# Edits to a minibinder against an HTH LytTR-type domain-containing protein

The target is the HTH LytTR-type domain-containing protein from Halalkalibacterium halodurans.

Target sequence: MKIPAVDSKGNVTLIDHEDILYIVTKIEKVYIHTADEACTPVRTLKEFESLLAQYGFERLDKSNVTNIGQIKYFDRRRRVAYFDKDKKGKWVGVSRRNMQKIRDQWFY

Starting binder sequence: MKKEVKKFIEAVKKLKSSGQFQMLKEIVALAYLKYYRKKYSEKEAERKMRNFVKKVKDKKAFLKFLEELAKKNEKLLEEFAERYPPIVIEEVLQ

Predicted structure:
């Protein structure tokens, strides 16, 4: 699925859902995060939750909708999911009630 | 009516699925936002983009909006049509 958004250079682009790590709200704005970019879409977080559920995206807290298949490491104590094995890159928070959504697949 | 505007309107008429419509609508909404950021504050530009999204609920409303825009400010519609070239529209149609 292709998703229209404005990239970091201000250009309108189409993002493949396979390249999405997570979608987040910050200060009432929605951002689509890929490995290299944060892009601004038209849709809301709630709309993305419904739209992308079929592709293995899950809401992991109030502020994110995350591509579960892209998680590379999960810190259970801090409840933080990373998208790189080195834990140096992008990350999302996971609320206690949502930890069950990722319990069976991941790594430390 | 300019050639590029006519091509853009014909592409909208050819949209067959709700997914193609939604994608093109969102592309136009983002182009609308980018255009208004040049003239207004970010808050006002976003409000204008959101008003477009609310007003244009289906293909019929979209075509009506484009026809009205062509009458009131054809140059703005020409900029939309040129900025989002037929290749992007063809991807939506395929």
């Amino acid at each position: 699925m292709k998703i229209p958004a404005v990239d970091s250079k201000g250009n309108v682009t189409l993002i493949d859902h396979e390249d999405i790590l997570y979608i987040v709200t910050k200060i009432e704005k929605v951002y689509i995060h890929t490995a290299d970019e944060a892009c601004t879409p038209v849709r809301t977080l709630k709309e993305f939750e419904s739209l992308l559920a079929q592709y293995g995206f899950e809401r992991l807290d109030k502020s994110n909708v995350t591509n579960i298949g892209q998680i590379k490491y999960f810190d259970r104590r801090r409840r933080v999911a990373y998208f790189d094995k080195d834990k140096k890159g992008k990350w999302v928070g996971v609320s206690r009630r949502n930890m069950q959504k990722i319990r069976d697949q991941w790594f430390y | 009516m300019k050639k590029e505007v006519k091509k853009f309107i014909e592409a909208v008429k050819k949209l067959k699925s709700s997914g193609q419509f939604q994608m093109l609508k969102e592309i136009v909404a983002l182009a609308y936002l980018k255009y208004y950021r040049k003239k207004y504050s970010e808050k006002e530009a976003e409000r204008k983009m959101r008003n477009f999204v609310k007003k244009v609920k289906d293909k019929k409303a979209f075509l009506k909006f484009l026809e009205e825009l062509a009458k009131k400010n054809e140059k703005l519609l020409e900029e939309f049509a040129e900025r989002y070239p037929p290749i992007v529209i063809e991807e939506v149609l395929q």

All structures here are computed, and each effect on binding is estimated from those models rather than measured.

Trial 1. Serine in place of Arg50, on the binder's third helix, is predicted to weaken binding. The arginine donates a hydrogen bond to the backbone of the target's Val42, whereas the much shorter serine makes no lasting contact with the target. The binder's Glu46 gains a salt bridge to the target's Lys29, but this apparently does not make up for the loss. The starting design remains the current lead.

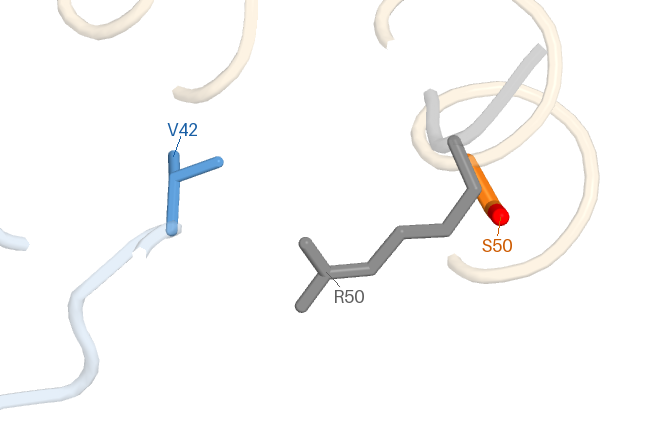
Serine in place of the binder's Arg50, with the old side chain in gray, the new one in orange and the target's Val42 in blue. Each close-up shows one of several predicted models, with close polar atoms joined by dashes; the text counts only contacts that most of the models share.

Trial 2. Leucine in place of Met23, on the binder's second helix, is predicted to be harmless but brings no gain. Methionine lies against the target's Lys2 and Leu14, while leucine keeps Lys2 and exchanges Leu14 for Pro4. One nonpolar contact seems to be worth about as much as the other, and the edit is not kept.

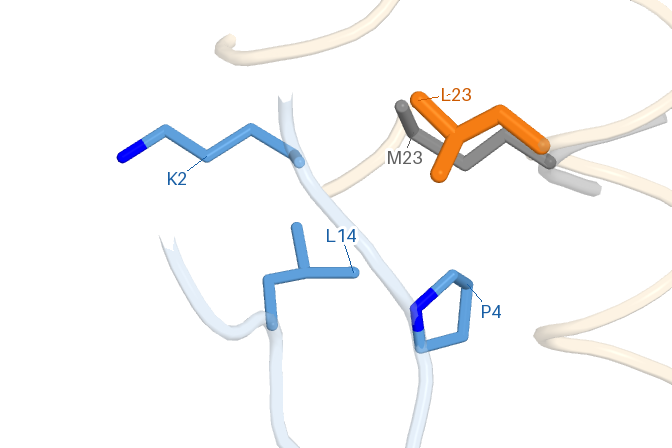
Leucine in place of the binder's Met23, with the target's Lys2, Pro4 and Leu14.

Trial 3. With phenylalanine in place of Val53, on the third helix, the binder comes out behind in the prediction. Valine only grazes the target's Val42, and the aromatic ring rests against it more fully. That added contact does not explain the result, though the ring may be too bulky for its surroundings. Valine stays.

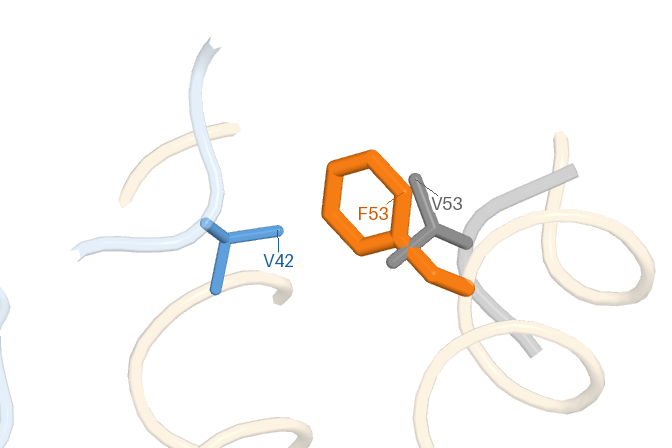
Phenylalanine in place of the binder's Val53, with the target's Val42.

Trial 4. Tyrosine in place of Glu4, on the binder's first helix, leaves predicted binding about the same. Neither side chain has a steady contact with the target, which probably explains why trading a charge for an aromatic ring matters so little. The current lead is unchanged.

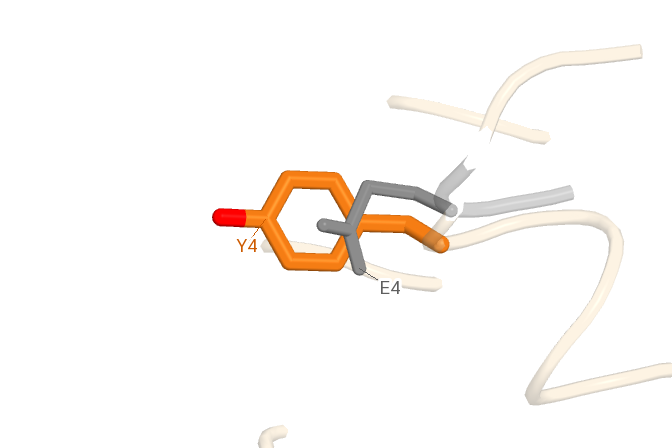
Tyrosine in place of the binder's Glu4, with no target residue near enough to draw.

Trial 5. Tyrosine in place of Gln22 and leucine in place of Ile27, both on the binder's second helix, are together predicted to be harmful. Glutamine rests against the target's Arg43, which tyrosine only brushes. Leucine meets the target's Pro4 and Leu14 just as isoleucine does, and the binder's Arg37 is no longer near the like charge of the target's Lys29. Looser packing at Arg43 or the different branching of leucine could be responsible, but the trial cannot separate them. Both edits are dropped.

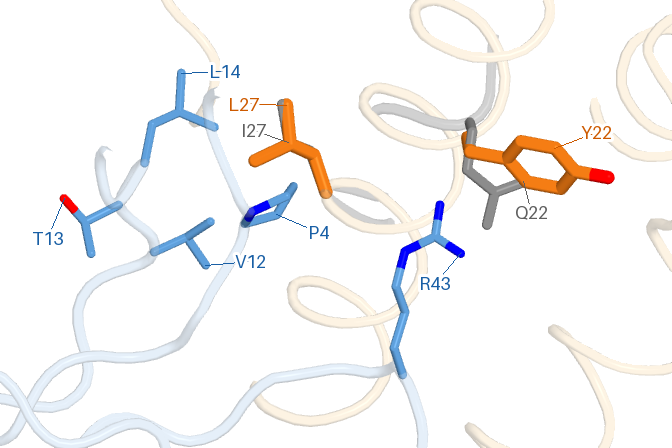
Tyrosine in place of the binder's Gln22 and leucine in place of its Ile27, with target residues including Pro4, Leu14 and Arg43.

Trial 6. Lysine in place of the binder's Gln22 comes out level in the prediction. It preserves the packing against the target's Arg43 and adds a salt bridge to the target's Glu47, but it also sets a positive charge beside that arginine. Elsewhere, the binder's Lys34 loses its hydrogen bond to the backbone of the target's Gly10. The gains and costs plausibly cancel, and glutamine is retained.

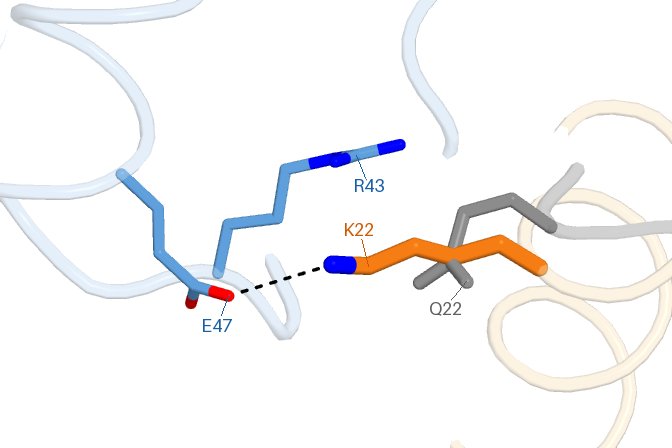
Lysine in place of the binder's Gln22, with the target's Arg43 and Glu47.

Trial 7. Tryptophan in place of Tyr84, on the binder's fifth helix, is predicted to make no real difference. Tyrosine sits against the target's Val12, while the larger ring finds no stable contact. This suggests that the tyrosine's packing contributes little in this design. The edit is not carried forward.

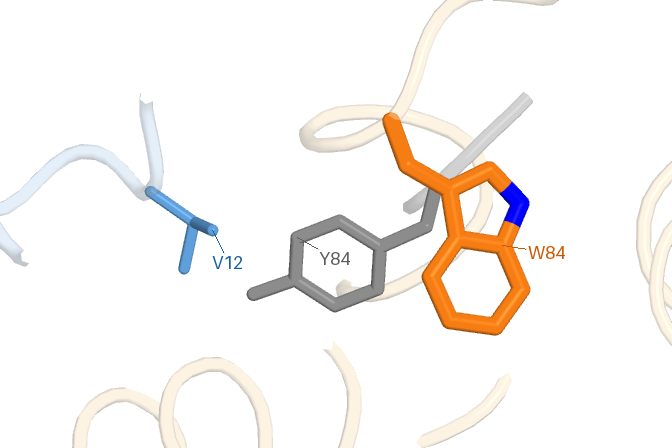
Tryptophan in place of the binder's Tyr84, with the target's Val12.

Trial 8. Tryptophan in place of Ala29 and glutamate in place of Arg37, both on the binder's second helix, are predicted to weaken binding greatly. In the current lead, the alanine just reaches the target's Val42 and the arginine lies near the target's Lys29. The edited binder cannot be placed on the target with confidence, so its contacts are unknown. Glutamate would seem to suit a neighboring lysine, which makes crowding by tryptophan a reasonable guess, but neither edit is tested alone. Both are discarded.

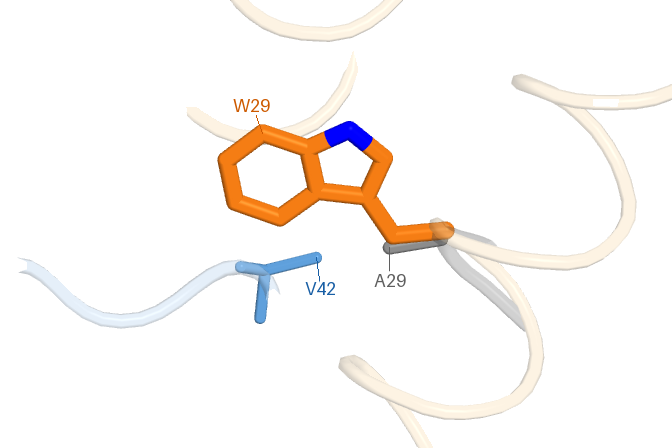
Tryptophan in place of the binder's Ala29, with the target's Val42.

Trial 9. With valine in place of Lys34 on the second helix and arginine in place of Glu90 on the fifth, the binder comes out far ahead in the prediction. The lysine touches the target's Gly10 and hydrogen bonds to its backbone, whereas valine settles against the target's Val6. Position 90 has no steady target contact before or after, although the binder's nearby Ile87 now meets the target's Leu14. Added nonpolar packing on the target's strands is a likely reason for the gain, but the credit cannot be given to either edit alone. This design, with both edits, becomes the current lead.

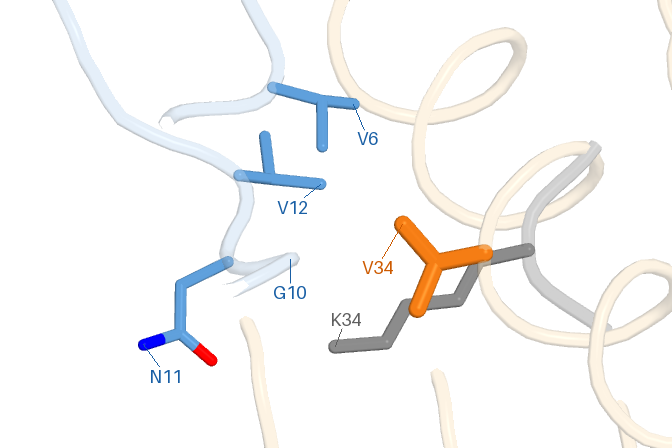
Valine in place of the binder's Lys34, with the target's Val6, Gly10, Asn11 and Val12.

Trial 10. Valine in place of Leu30 and leucine in place of Val34, a turn apart on the binder's second helix, are predicted to be very harmful. In the current lead, Leu30 nestles among the target's Pro4, Ala5, Val6, Val12 and Val42, and the binder's Val34 also leans on Val6. After the swap, the model gives no reliable arrangement of the complex. Since the composition is unchanged, placement seems to matter: valine may be too short at position 30, leucine too long at 34, or both. Neither edit is kept.

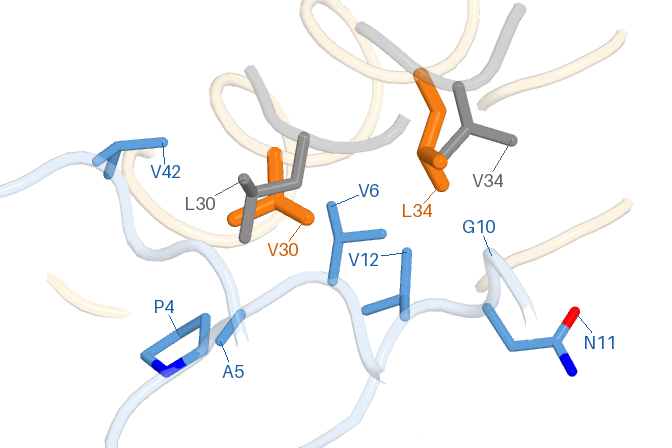
Valine in place of the binder's Leu30 and leucine in place of its Val34, with target residues including Pro4, Ala5, Val6, Val12 and Val42.

Trial 11. Isoleucine in place of Asn73, in a binder loop, and phenylalanine in place of Tyr84 put the design behind in the prediction. Position 73 does not engage the target with either side chain. Phenylalanine loses the tyrosine's contact with the target's Val12, and the binder's Ile87 and Glu91 both stop packing against the target's Leu14. Tryptophan also loses the Val12 contact in trial 7, without a penalty, so the wider loosening along the fifth helix may be what matters here. Either edit could cause it, and the current lead stands.

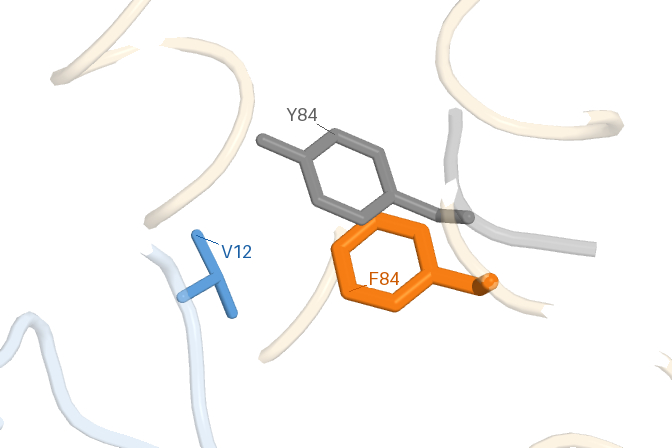
Phenylalanine in place of the binder's Tyr84, with the target's Val12.

Trial 12. Predicted binding holds steady with leucine in place of the binder's Gln22. In the current lead, glutamine only skims the target's Arg43, and leucine lies more fully against it. Extra packing at this spot appears to be worth little, and the edit is not adopted.

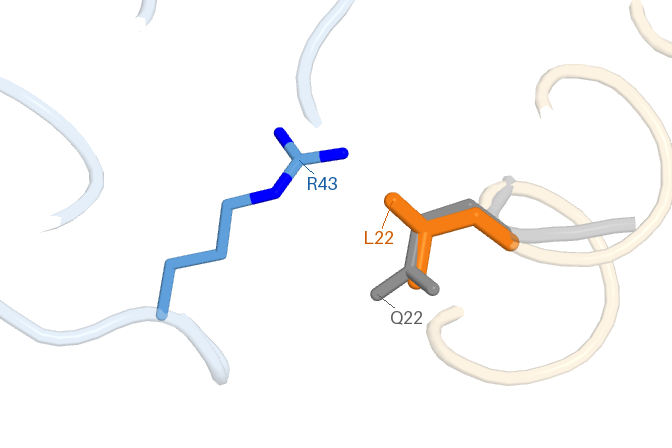
Leucine in place of the binder's Gln22, with the target's Arg43.

Trial 13. Tyrosine in place of the binder's Val34 is predicted to weaken binding sharply. Like valine, it contacts the target's Val6, but the binder's Leu30 now leaves the target's Val12 and picks up Pro41. The large ring probably shifts how the second helix sits on the target, which would argue for a compact side chain at position 34. Valine stays.

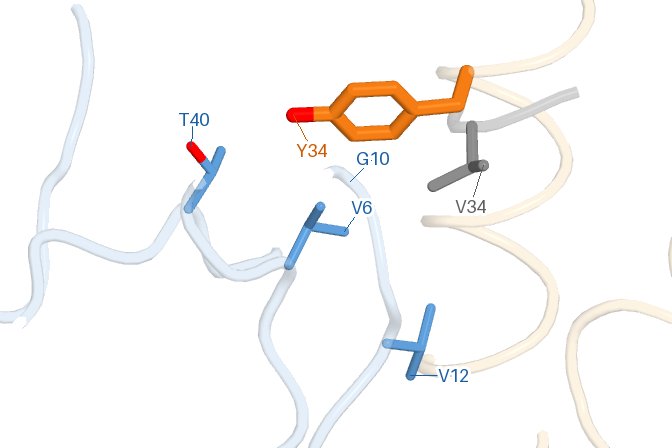
Tyrosine in place of the binder's Val34, with the target's Val6, Gly10, Val12 and Thr40.

Trial 14. With glutamine in place of Leu30 and glycine in place of Ala31, on the second helix, the binder comes out far behind in the prediction. Glutamine keeps the contacts with the target's Ala5, Val6, Val12 and Val42 and adds a hydrogen bond to the backbone of Thr40, but it loses Pro4. Glycine, like alanine, hardly reaches the target's Val12. The binder's Glu26 also comes off the target's Val42, and the binder's Arg37 is no longer close to the target's Lys29. Burying a polar amide among nonpolar groups is usually costly, and glycine tends to destabilize helices, so either edit may contribute. Both are dropped.

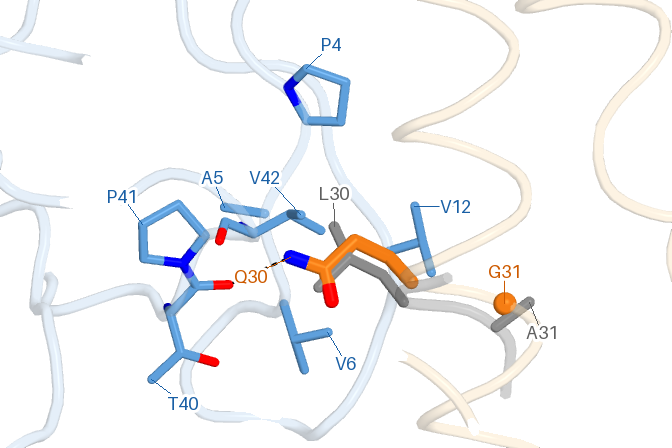
Glutamine in place of the binder's Leu30 and glycine in place of its Ala31, with target residues including Pro4, Val6, Val12, Thr40 and Val42.

Trial 15. Phenylalanine in place of Pro85, on the binder's fifth helix, is predicted to strengthen binding. Neither residue holds a contact with the target, so the contacts do not explain the gain. Proline lacks the backbone amide hydrogen used in helical hydrogen bonding, and replacing it may steady this part of the binder. The edit is carried forward in the current lead.

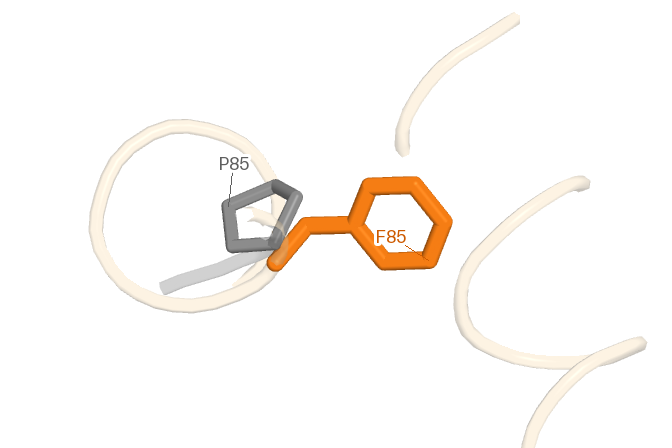
Phenylalanine in place of the binder's Pro85, with no target residue close enough to show.

Trial 16. Aspartate in place of Glu26, on the binder's second helix, and isoleucine in place of Arg50, on its third, are predicted to be harmful. The shorter aspartate keeps the salt bridge to the target's Arg43 and the packing against Pro4 and Arg43, but it no longer reaches Val42. Isoleucine gives up both the arginine's packing against the target's Val42 and its hydrogen bond to that backbone. The binder's Arg37 also moves away from the target's Lys29. A weaker hold on Val42 would agree with trial 1, though each edit's share is unknown. Neither is kept.

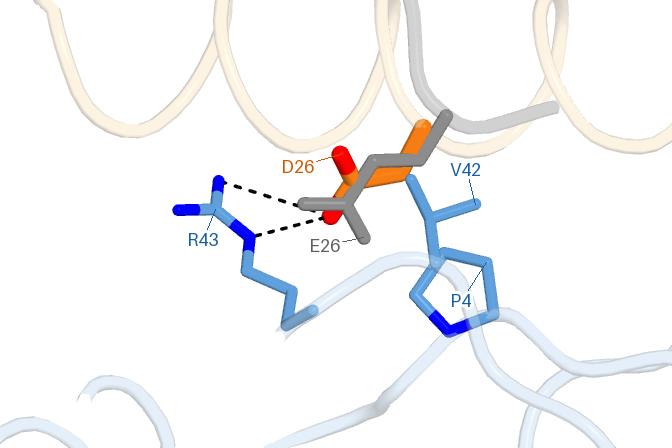
Aspartate in place of the binder's Glu26, with the target's Pro4, Val42 and Arg43.

Trial 17. Glutamate in place of Lys64, on the binder's fourth helix, is predicted to be neutral. Neither residue engages the target, so the reversed charge presumably has little to act on. The current lead keeps its lysine.

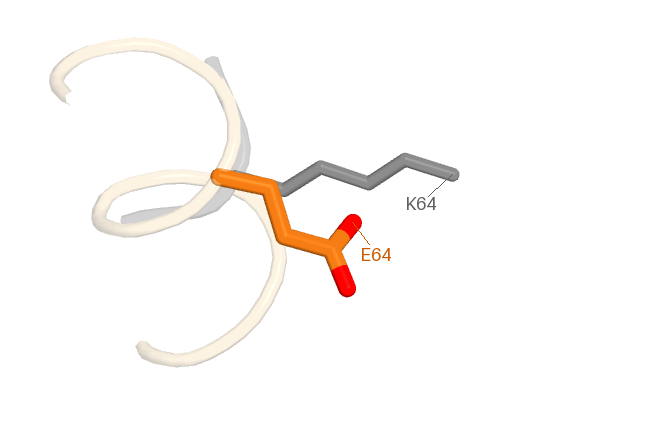
Glutamate in place of the binder's Lys64, with no target residue near enough to appear.

Trial 18. Asparagine in place of Glu91, on the binder's fifth helix, comes out about even in the prediction. Glutamate forms a salt bridge with the target's Lys2 and lies against Leu14, and asparagine keeps only the Leu14 contact. The salt bridge thus seems dispensable, as ion pairs on protein surfaces often are. The edit is not retained.

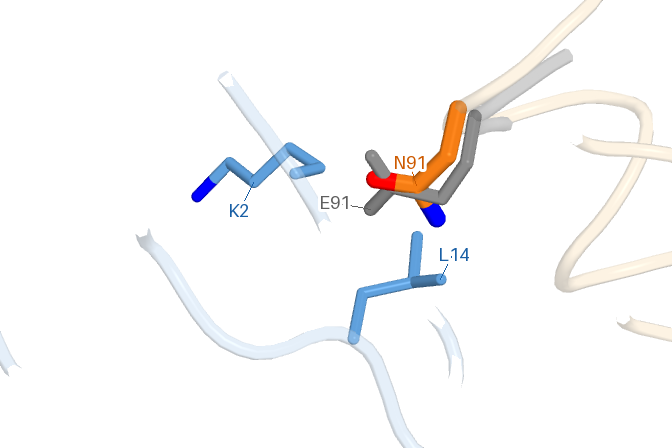
Asparagine in place of the binder's Glu91, with the target's Lys2 and Leu14.

Trial 19. Arginine in place of Lys38, on the binder's second helix, is predicted to be neither helpful nor harmful. The positive charge is conserved, and neither side chain makes a lasting contact with the target. The current lead stays as it is.

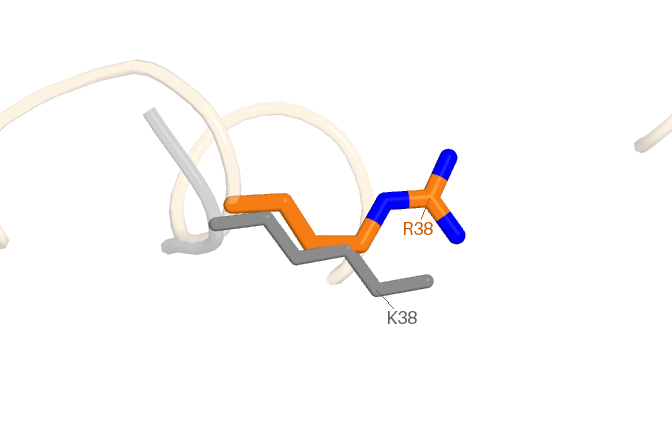
Arginine in place of the binder's Lys38, with no target residue close enough to draw.

The best design overall is the one from trial 15, which comes out far ahead of the start in the prediction and has a confidently modelled interface. It carries valine in place of Lys34, phenylalanine in place of Pro85 and arginine in place of Glu90.

Final binder sequence: MKKEVKKFIEAVKKLKSSGQFQMLKEIVALAYLVYYRKKYSEKEAERKMRNFVKKVKDKKAFLKFLEELAKKNEKLLEEFAERYFPIVIREVLQ

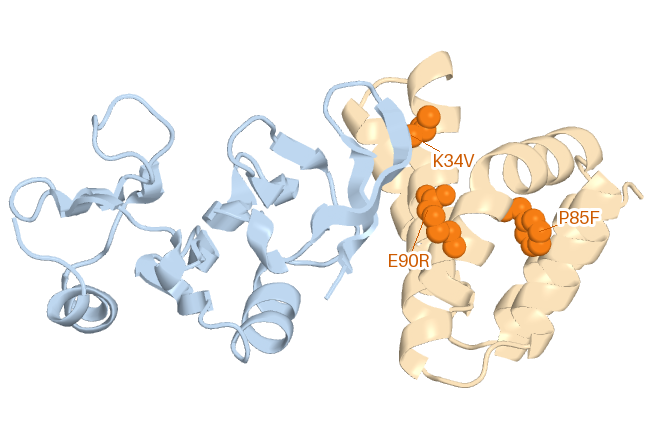
The whole final complex, with the target in pale blue, the binder in pale orange and the side chains that differ from the start as orange spheres.

The predictions favor a binder whose second helix lays closely fitted nonpolar side chains on the target's Pro4, Ala5, Val6, Val12 and Val42. Leucine at binder position 30 sits at the center, with a compact valine at 34 and isoleucine at 27 on either side, while position 23 accepts methionine or leucine. Beside this patch, the predictions favor keeping long charged side chains: the binder's Glu26 pairs with the target's Arg43, and the binder's Arg50 reaches the backbone of the target's Val42. The binder's Glu42 also pairs with the target's Lys29, though no edit tests it.

There is more freedom at binder position 22, where lysine and leucine are tolerated, and at 91, which needs no salt bridge. Phenylalanine is favored over proline at 85 despite making no steady target contact. The predictions argue against tyrosine at 34, phenylalanine at 53 and a side chain at 50 that cannot reach the target's backbone. On the less certain evidence of paired edits, they also argue against a shorter or polar residue at 30 and a bulky one at 29.